User: The target is a bacterial sulfurtransferase: MHTHPAVDKEGYLRELADWNEEVAEYLAQQENIKLNASHWEVINLLRNFYRRHQASPATRALINLVKRELGTKKGRSVYLMKLFRGSPAKTANKIAGLPKPDNCI

The starting binder is a nanobody, numbered sequentially along its chain: EVQLVESGGGVVQPGGSLRLSCAASGFTSSPYAMYWYRQAAGIERELIASIGIAGRAAYVDSVKGRFTISRDNSENTMYLQMNSLRAEDTGLYYCAAFAVDGGPPYRYYWGQGTLVTVSS

Co-folded model of the target and the binder:
């Protein structure tokens, strides 16, 4: 990692165009997460969602997206919390280099 | 028309090696991400490895250190080098691509699978 990306005080990437796979690893490291293939399945879906909707999915939308694309076993909050800890929508969108999801509870 | 064609499966003894290939054709650009999945009899299809367009590989714990995923974007081909094979690695191995074939949205595209049998 040659340079650290610019992030805000909550750890979200300030310039979305700076994101790449190496930046994703750095952002995950700041959350004490080592990305494996299962994380990348979700990260890639999130970035596609943002491309289509210009919005970061909040918890319910994330669960429904994962359920639709990866199946009901993975489309559960328990599965996503295992991957991304207690605030999976916030953490997953942060690692995906996307803005903080609105009204994330 | 979009196609993913796996090859390289076969029968091998425990401790042996195999190299799988997945040739992708018909996409308008290189797939954004590619994956290997496998499915053993009586078990759900499981993700084992991923690779992004820039070549960054990632694995699930059960194969890490034994399997290596790679891709050649100029040939639109993905590979899985499998070393130190075990009986529990037996299954049908599927290539998947997260890609577009003419315009958004990105979708998952699947191959038909190649069979790997690890037995003595």
């Amino acid at each position: 990692m040659h340079t650290h990306p610019a992030v805000d005080k909550e750890g979200y990437l300030r310039e979305l165009a700076d994101w790449n796979e190496e930046v994703a690893e750095y952002l995950a490291q700041q959350e004490n997460i080592k990305l494996n293939a299962s994380h990348w399945e979700v990260i890639n879906l999130l970035r596609n969602f943002y491309r289509r909707h210009q919005a970061s999915p909040a918890t319910r939308a994330l669960i429904n997206l994962v359920k639709r694309e990866l199946g009901t076993k993975k489309g559960r909050s328990v599965y996503l919390m295992k991957l991304f800890r207690g605030s999976p929508a916030k953490t997953a969108n942060k690692i995906a280099g996307l803005p903080k999801p609105d009204n994330c509870i | 028309e979009v196609q993913l064609v796996e090859s390289g499966g076969g029968v091998v003894q425990p401790g042996g090696s195999l190299r799988l290939s997945c040739a992708a054709s018909g996409f308008t650009s290189s797939p954004y991400a590619m994956y290997w999945y496998r499915q053993a009899a009586g078990i759900e299809r499981e993700l084992i490895a991923s690779i992004g367009i820039a070549g960054r590989a990632a694995y699930v714990d059960s194969v890490k250190g034994r399997f290596t995923i790679s891709r050649d974007n100029s040939e639109n081909t993905m590979y899985l080098q499998m070393n130190s094979l075990r009986a529990e690695d037996t299954g049908l191995y599927y290539c998947a691509a997260f890609a577009v074939d003419g315009g958004p949205p990105y979708r998952y595209y699947w191959g038909q699978g190649t069979l790997v049998t690890v037995s003595s």

Every structure and binding outcome here is computed rather than measured.

Does predicted binding rise after swapping the binder's Tyr32 to Trp?

Reply: Tyr32, in CDR1, rests against the target's Asn44. No, predicted binding falls sharply. The variant has no reliable placement on the target, so its contacts cannot be read. The larger ring may not fit here.

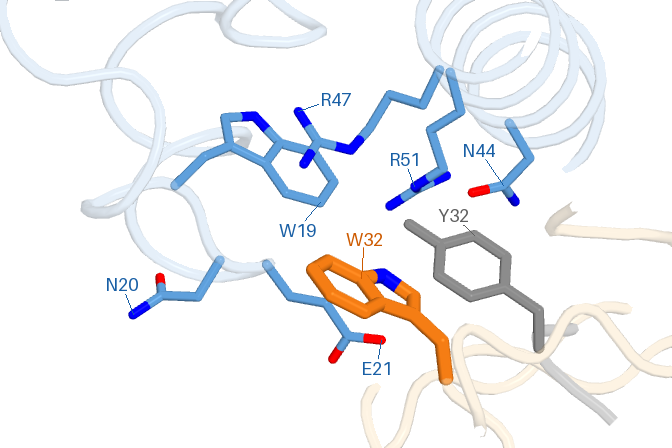
Tyr32 to Trp, with the old side chain gray, the new one orange, and target residues including Trp19, Asn44 and Arg47 blue. Here and below, any dashes link polar atoms that lie close in one sampled model; only those that persist from model to model count as bonds in the text.

User: True or false: Tyr32 to Arg with Gly52 to Ile changes predicted binding very little.

Reply: Tyr32 meets the target's Asn44, while Gly52 in CDR2 just grazes its Glu21. False; predicted binding deteriorates badly, and no dependable complex emerges. Arginine may suit position 32 poorly, or isoleucine may crowd the space glycine leaves, but the effects cannot be separated.

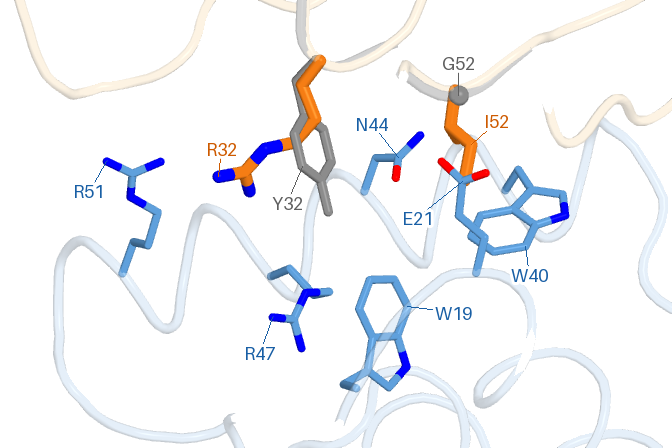
An overlay of Tyr32 to Arg and Gly52 to Ile, with target Glu21, Trp40 and Asn44.

User: Does Tyr106 to Pro improve binding, or is it a liability?

Reply: Tyr106, in CDR3, lies against the target's Asn48 and Arg51 and hydrogen-bonds to the latter. The swap is a predicted liability. Proline touches target Asn48 and Arg52 but lacks that bond. The binder's Asp101 gains a salt bridge to Arg51, yet its Ile53 loses a backbone bond to target Glu21 and its Phe98 leaves target Asn44. Those losses probably outweigh the gain.

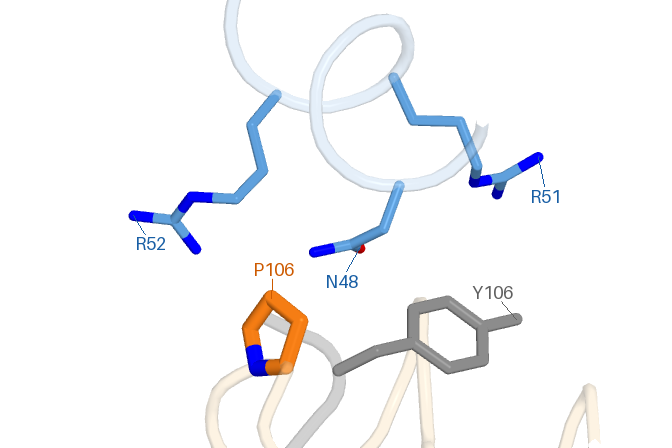
Tyr106 to Pro, with target Asn48, Arg51 and Arg52.

User: Could Ala58 to Gln cost the binder some of its grip?

Reply: Ala58, in CDR2, sits against the target's Asn36. Yes, the modelled grip loosens greatly, and the binder's position becomes uncertain. A methyl group may be about all this spot has room for.

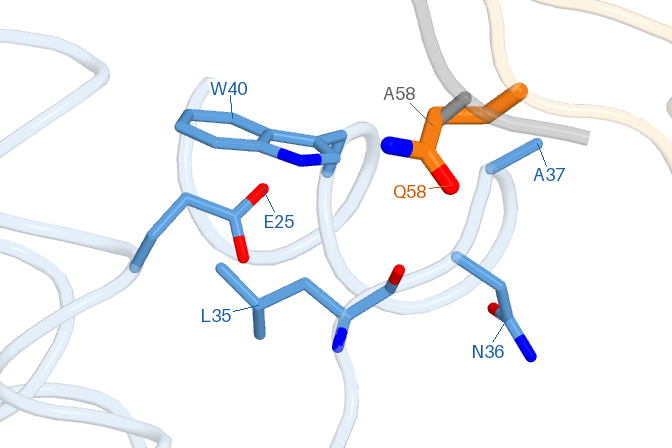
Ala58 to Gln, with target Asn36, Ala37 and Trp40.

User: Is the Tyr59 to Arg variant worth pursuing for binding?

Reply: Tyr59, in CDR2, forms a backbone-to-backbone hydrogen bond with the target's Ala37. No, it is predicted to bind far worse, with no convincing docked arrangement. Arginine has the same backbone groups, so that bond alone does not explain the result.

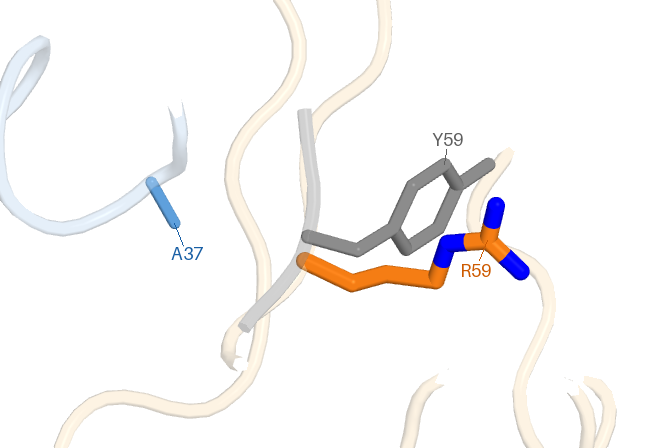
Tyr59 to Arg, with target Ala37.

User: Tyr35 to Arg would impair recognition of the target. True?

Reply: Tyr35, in CDR1, presses on the target's Glu41 and hydrogen-bonds to its Asn44. True, predicted recognition is severely impaired, leaving no trustworthy contacts. A positive charge near glutamate looks attractive, but a flexible arginine probably cannot replace a rigid ring that both packs and positions a hydroxyl.

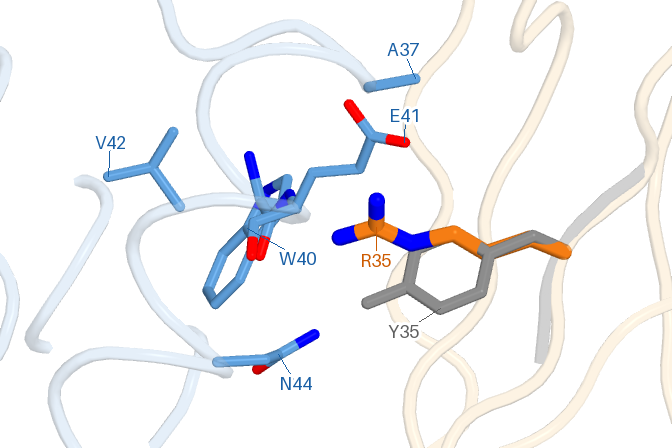
An overlay of Tyr35 to Arg, with target Trp40, Glu41 and Asn44.

User: Determine whether binding rises after Tyr108 to Asn.

Reply: Tyr108, in CDR3, leans on the target's Leu70. No, computed binding drops steeply, and the complex is poorly defined. A short, polar asparagine likely cannot cover leucine's hydrophobic surface as the ring does.

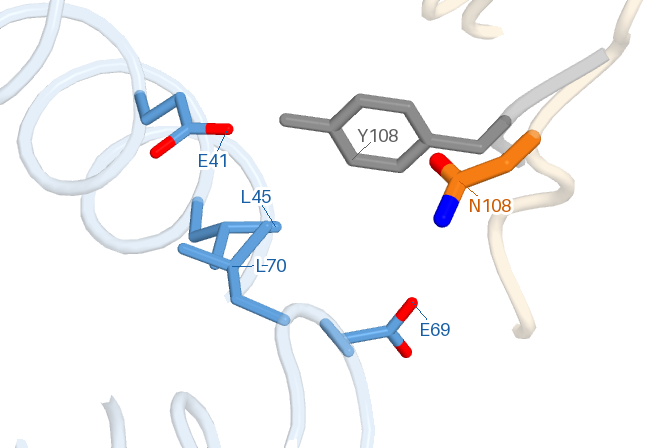
An overlay of Tyr108 to Asn, with target Leu45, Glu69 and Leu70.

User: True or false: compared with the running best, Ile53 to Arg makes little difference.

Reply: Ile53, in CDR2, hydrogen-bonds through its backbone to the target's Glu21. False; predicted binding deteriorates greatly, and the binder cannot be placed with confidence. Isoleucine may help shape the loop, although its contact offers no direct explanation. The starting design remains the running best.

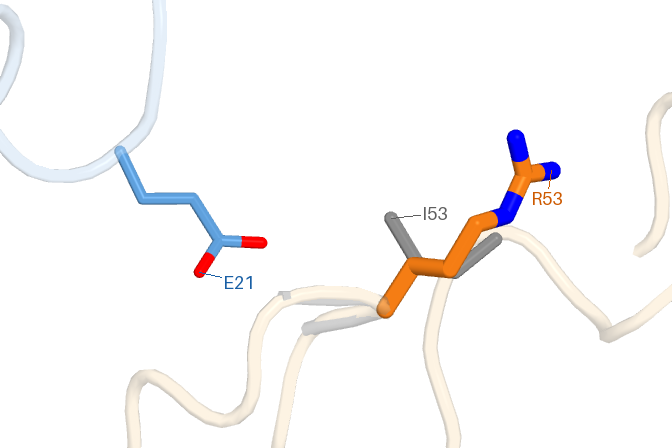
An overlay of Ile53 to Arg, with target Glu21.

User: Is Arg107 to Glu an improvement or a liability?

Reply: Arg107, in CDR3, has no consistent contact with the target. The swap improves predicted binding and is carried forward. Glu107 only brushes target Glu69, but its neighbours engage: Ala99 makes a backbone hydrogen bond to target Asn48, Val100 meets target Asn44, and Asp101 forms a salt bridge with target Arg51. The binder's Tyr32 and Pro105 lose their packing, and its Lys64 is no longer near the like-charged target Lys34. The benefit seems indirect, perhaps from CDR3 settling differently beside an arginine-rich helix.

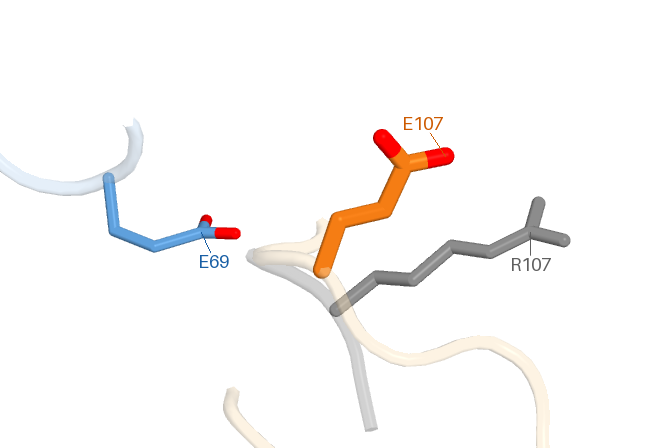
Arg107 to Glu, with target Glu69.

User: Could Ile53 to His together with Tyr59 to Ile loosen the grip?

Reply: These CDR2 residues make backbone hydrogen bonds to the target's Glu21 and Ala37, respectively. Yes, the predicted grip is far weaker, with no clear binding arrangement. The original side chains may hold the backbone in position, but this step isolates neither swap.

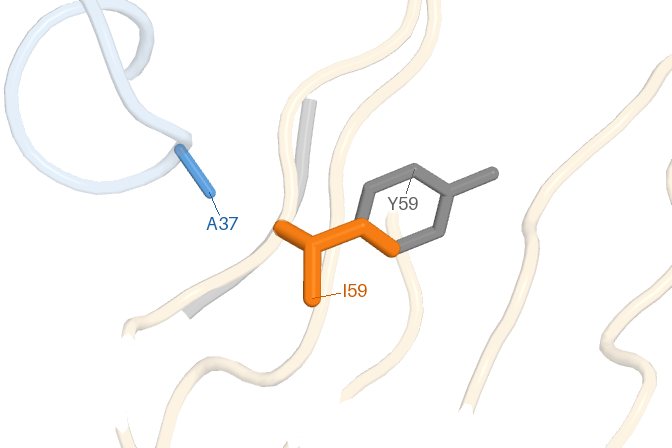
Tyr59 to Ile, with target Ala37.

User: Is Ala54 to Ser worth pursuing?

Reply: Ala54, in CDR2, makes only glancing contact with the target's Glu21. Yes, it is predicted to bind better, and it joins Glu107 in the running best. Ser54 hydrogen-bonds to Glu21 through both backbone and side chain. The hydroxyl likely gives the carboxylate a partner while adding little bulk.

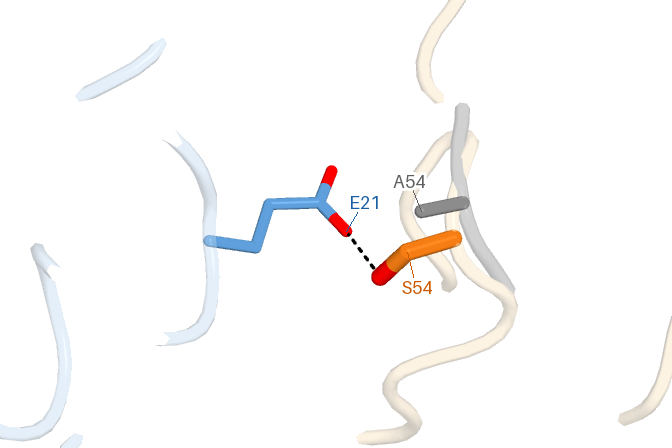
Ala54 to Ser, with target Glu21.

User: Tyr106 to Asp would impair recognition. True?

Reply: In the running best, Tyr106 rests on the target's Arg52. True, modelled recognition suffers heavily, and no reliable complex remains. Aspartate complements the nearby arginines in charge, but probably lacks the reach and broad surface of tyrosine.

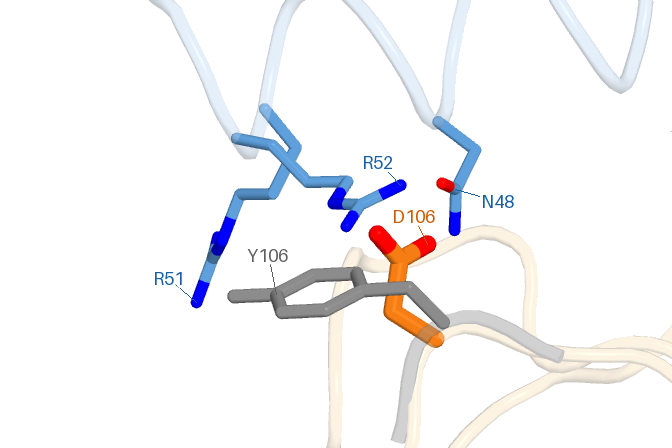
An overlay of Tyr106 to Asp, with target Asn48, Arg51 and Arg52.

User: Does binding rise after Arg56 to Ile plus Phe98 to Leu?

Reply: Arg56, in CDR2, lies across the target's Glu21, Glu22 and Glu25, while Phe98, in CDR3, covers its Asn44, Leu45 and Asn48. Yes, predicted binding rises, and both swaps are kept. Each new residue retains the same partners. The binder's Ala33 now reaches target Asn44, and its Tyr106 adds a backbone hydrogen bond to target Asn48 and contact with Arg51. Smaller side chains may let the surfaces settle closer, though neither swap can take the credit alone.

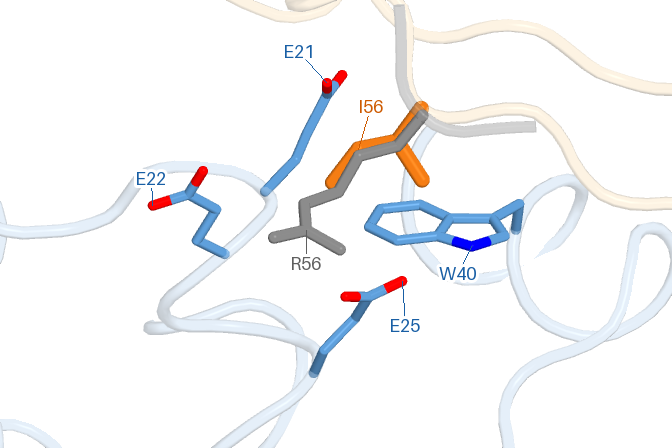
Arg56 to Ile, with target Glu21, Glu22, Glu25 and Trp40.

User: True or false: Ala33 to Val changes binding very little.

Reply: Ala33, in CDR1, touches the target's Asn44. True, predicted binding is about the same. Valine keeps that contact, while the binder's Val100 loses touch with target Arg47. The extra bulk seems tolerated without benefit, so Ala33 stays.

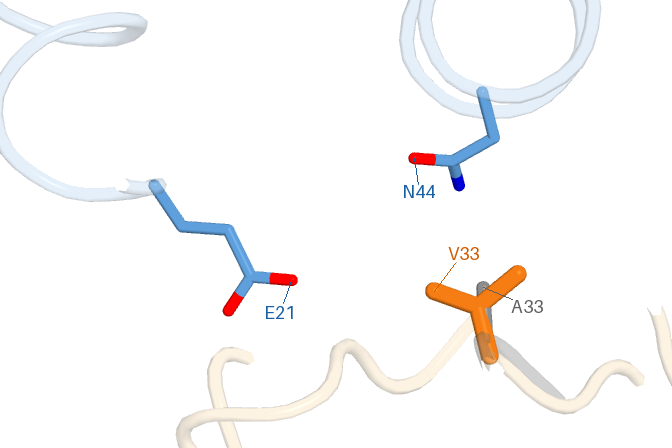
Ala33 to Val, with target Glu21 and Asn44.

User: Does Gly52 to Lys with Tyr59 to Arg help binding or hurt it?

Reply: Gly52 skims the target's Glu21, and Tyr59 pairs with the backbone of its Ala37. The combination is a large predicted liability. The binder docks differently, with Lys52 forming a salt bridge to target Glu25 and Arg59 making no lasting contact. Arg59 was already damaging alone in an earlier step, so it may be responsible, and lysine's own effect is unknown.

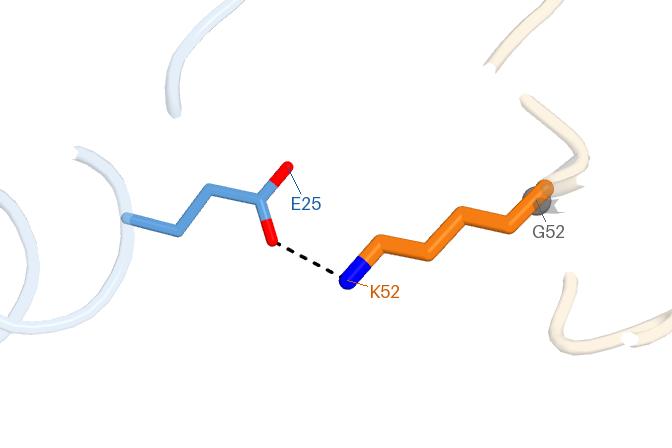
An overlay of Gly52 to Lys, with target Glu25.

User: Could Tyr35 to Trp and Tyr106 to Trp together cost some grip?

Reply: Tyr35 contacts the target's Glu41 and bonds to its Asn44. Tyr106 lies along target Arg51 and Arg52, with a backbone bond to Asn48. Yes, the computed grip loosens drastically, and the placement is unreliable. Either larger ring could crowd the interface, and position 35 also loses its bonding hydroxyl, so the cause is unresolved.

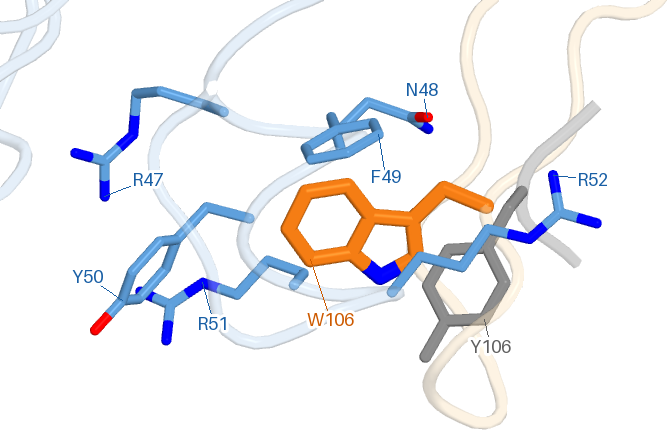
An overlay of Tyr106 to Trp, with target Asn48, Arg51 and Arg52.

User: Is a variant with Leu98 to Phe and Asp101 to Ser worth pursuing?

Reply: In CDR3, Leu98 touches the target's Asn44, Leu45 and Asn48, and Asp101 now forms salt bridges with its Arg47 and Arg51. No, it is expected to bind worse. Phe98 keeps the same partners, but Ser101 merely rests on Arg51. The binder's Ala33 parts from Asn44, its Val100 parts from Arg47, and its Tyr106 trades the backbone bond to Asn48 for packing. Lost charge pairing and restored bulk could both contribute.

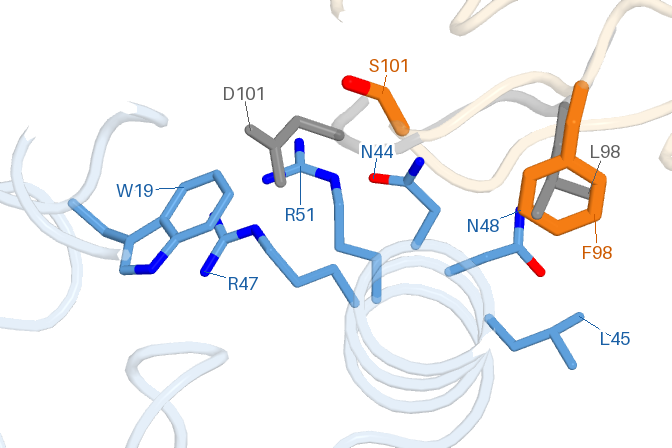
Leu98 to Phe and Asp101 to Ser, with target Asn44, Leu45, Arg47, Asn48 and Arg51.

User: Ala99 to Gln would impair recognition. True?

Reply: Ala99, in CDR3, bonds through its backbone to the target's Asn48. Not true; predicted recognition stays about level. Glutamine preserves the bond, and the binder's Asp101 adds packing against target Arg51. The backbone probably does the work here, and the running best keeps Ala99.

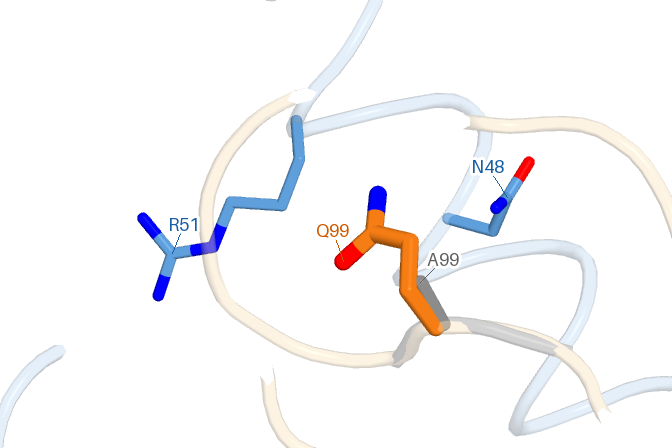
Ala99 to Gln, with target Asn48 and Arg51.

User: Which design is best overall?

Reply: The one combining Ala54 to Ser, Arg56 to Ile, Phe98 to Leu and Arg107 to Glu. It is predicted to bind far better than the start, with a confidently modelled interface.

Its sequence is: EVQLVESGGGVVQPGGSLRLSCAASGFTSSPYAMYWYRQAAGIERELIASIGISGIAAYVDSVKGRFTISRDNSENTMYLQMNSLRAEDTGLYYCAALAVDGGPPYEYYWGQGTLVTVSS

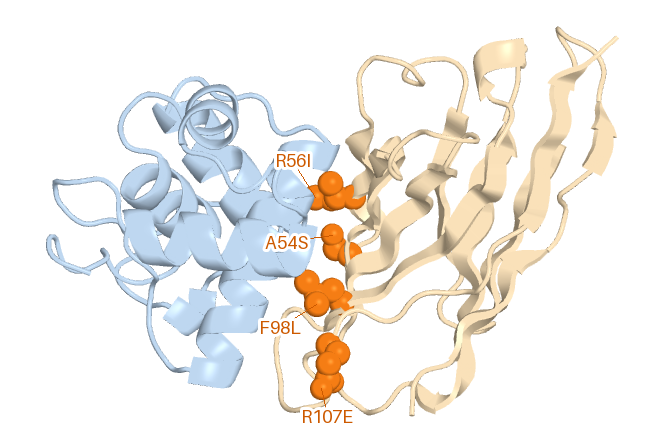
The final complex, with the target pale blue, the binder pale orange and side chains that differ from the start as orange spheres.

User: What does this target want from a binder?

Reply: The predictions favor a close fit along the target helix running from Ala37 to Arg52. The binder's Leu47, Ser50, small Ala58 and the backbone of Tyr59 meet its beginning. Binder Tyr37 and Tyr35 hydrogen-bond to target Glu41 and Asn44, respectively, and the aliphatic Ala33, Leu98 and Val100 gather around that asparagine. Farther along, the backbones of binder Ala99 and Tyr106 hold target Asn48, while acidic Asp101 and aromatic Tyr106 engage the target's arginines.

At the target's acidic patch of Glu21, Glu22 and Glu25, the favored design uses the backbone of Ile53, a small hydrogen-bond donor at 54 and an uncharged packing residue at 56. Elsewhere, the ring of binder Tyr108 covers target Leu70, and framework Glu44 pairs with target Lys73. Glutamate is preferred over arginine at binder position 107, despite hardly touching the target.

The predictions argue against replacing the binder's tyrosines at 32, 35, 59, 106 and 108, at least with the residues tried, and against glutamine at 58. Extra bulk at 33 or 99 brings no expected gain. They also discourage choosing a residue only because an opposite charge is nearby, as with arginine at 35 or 53 or aspartate at 106, where shape appears to matter more.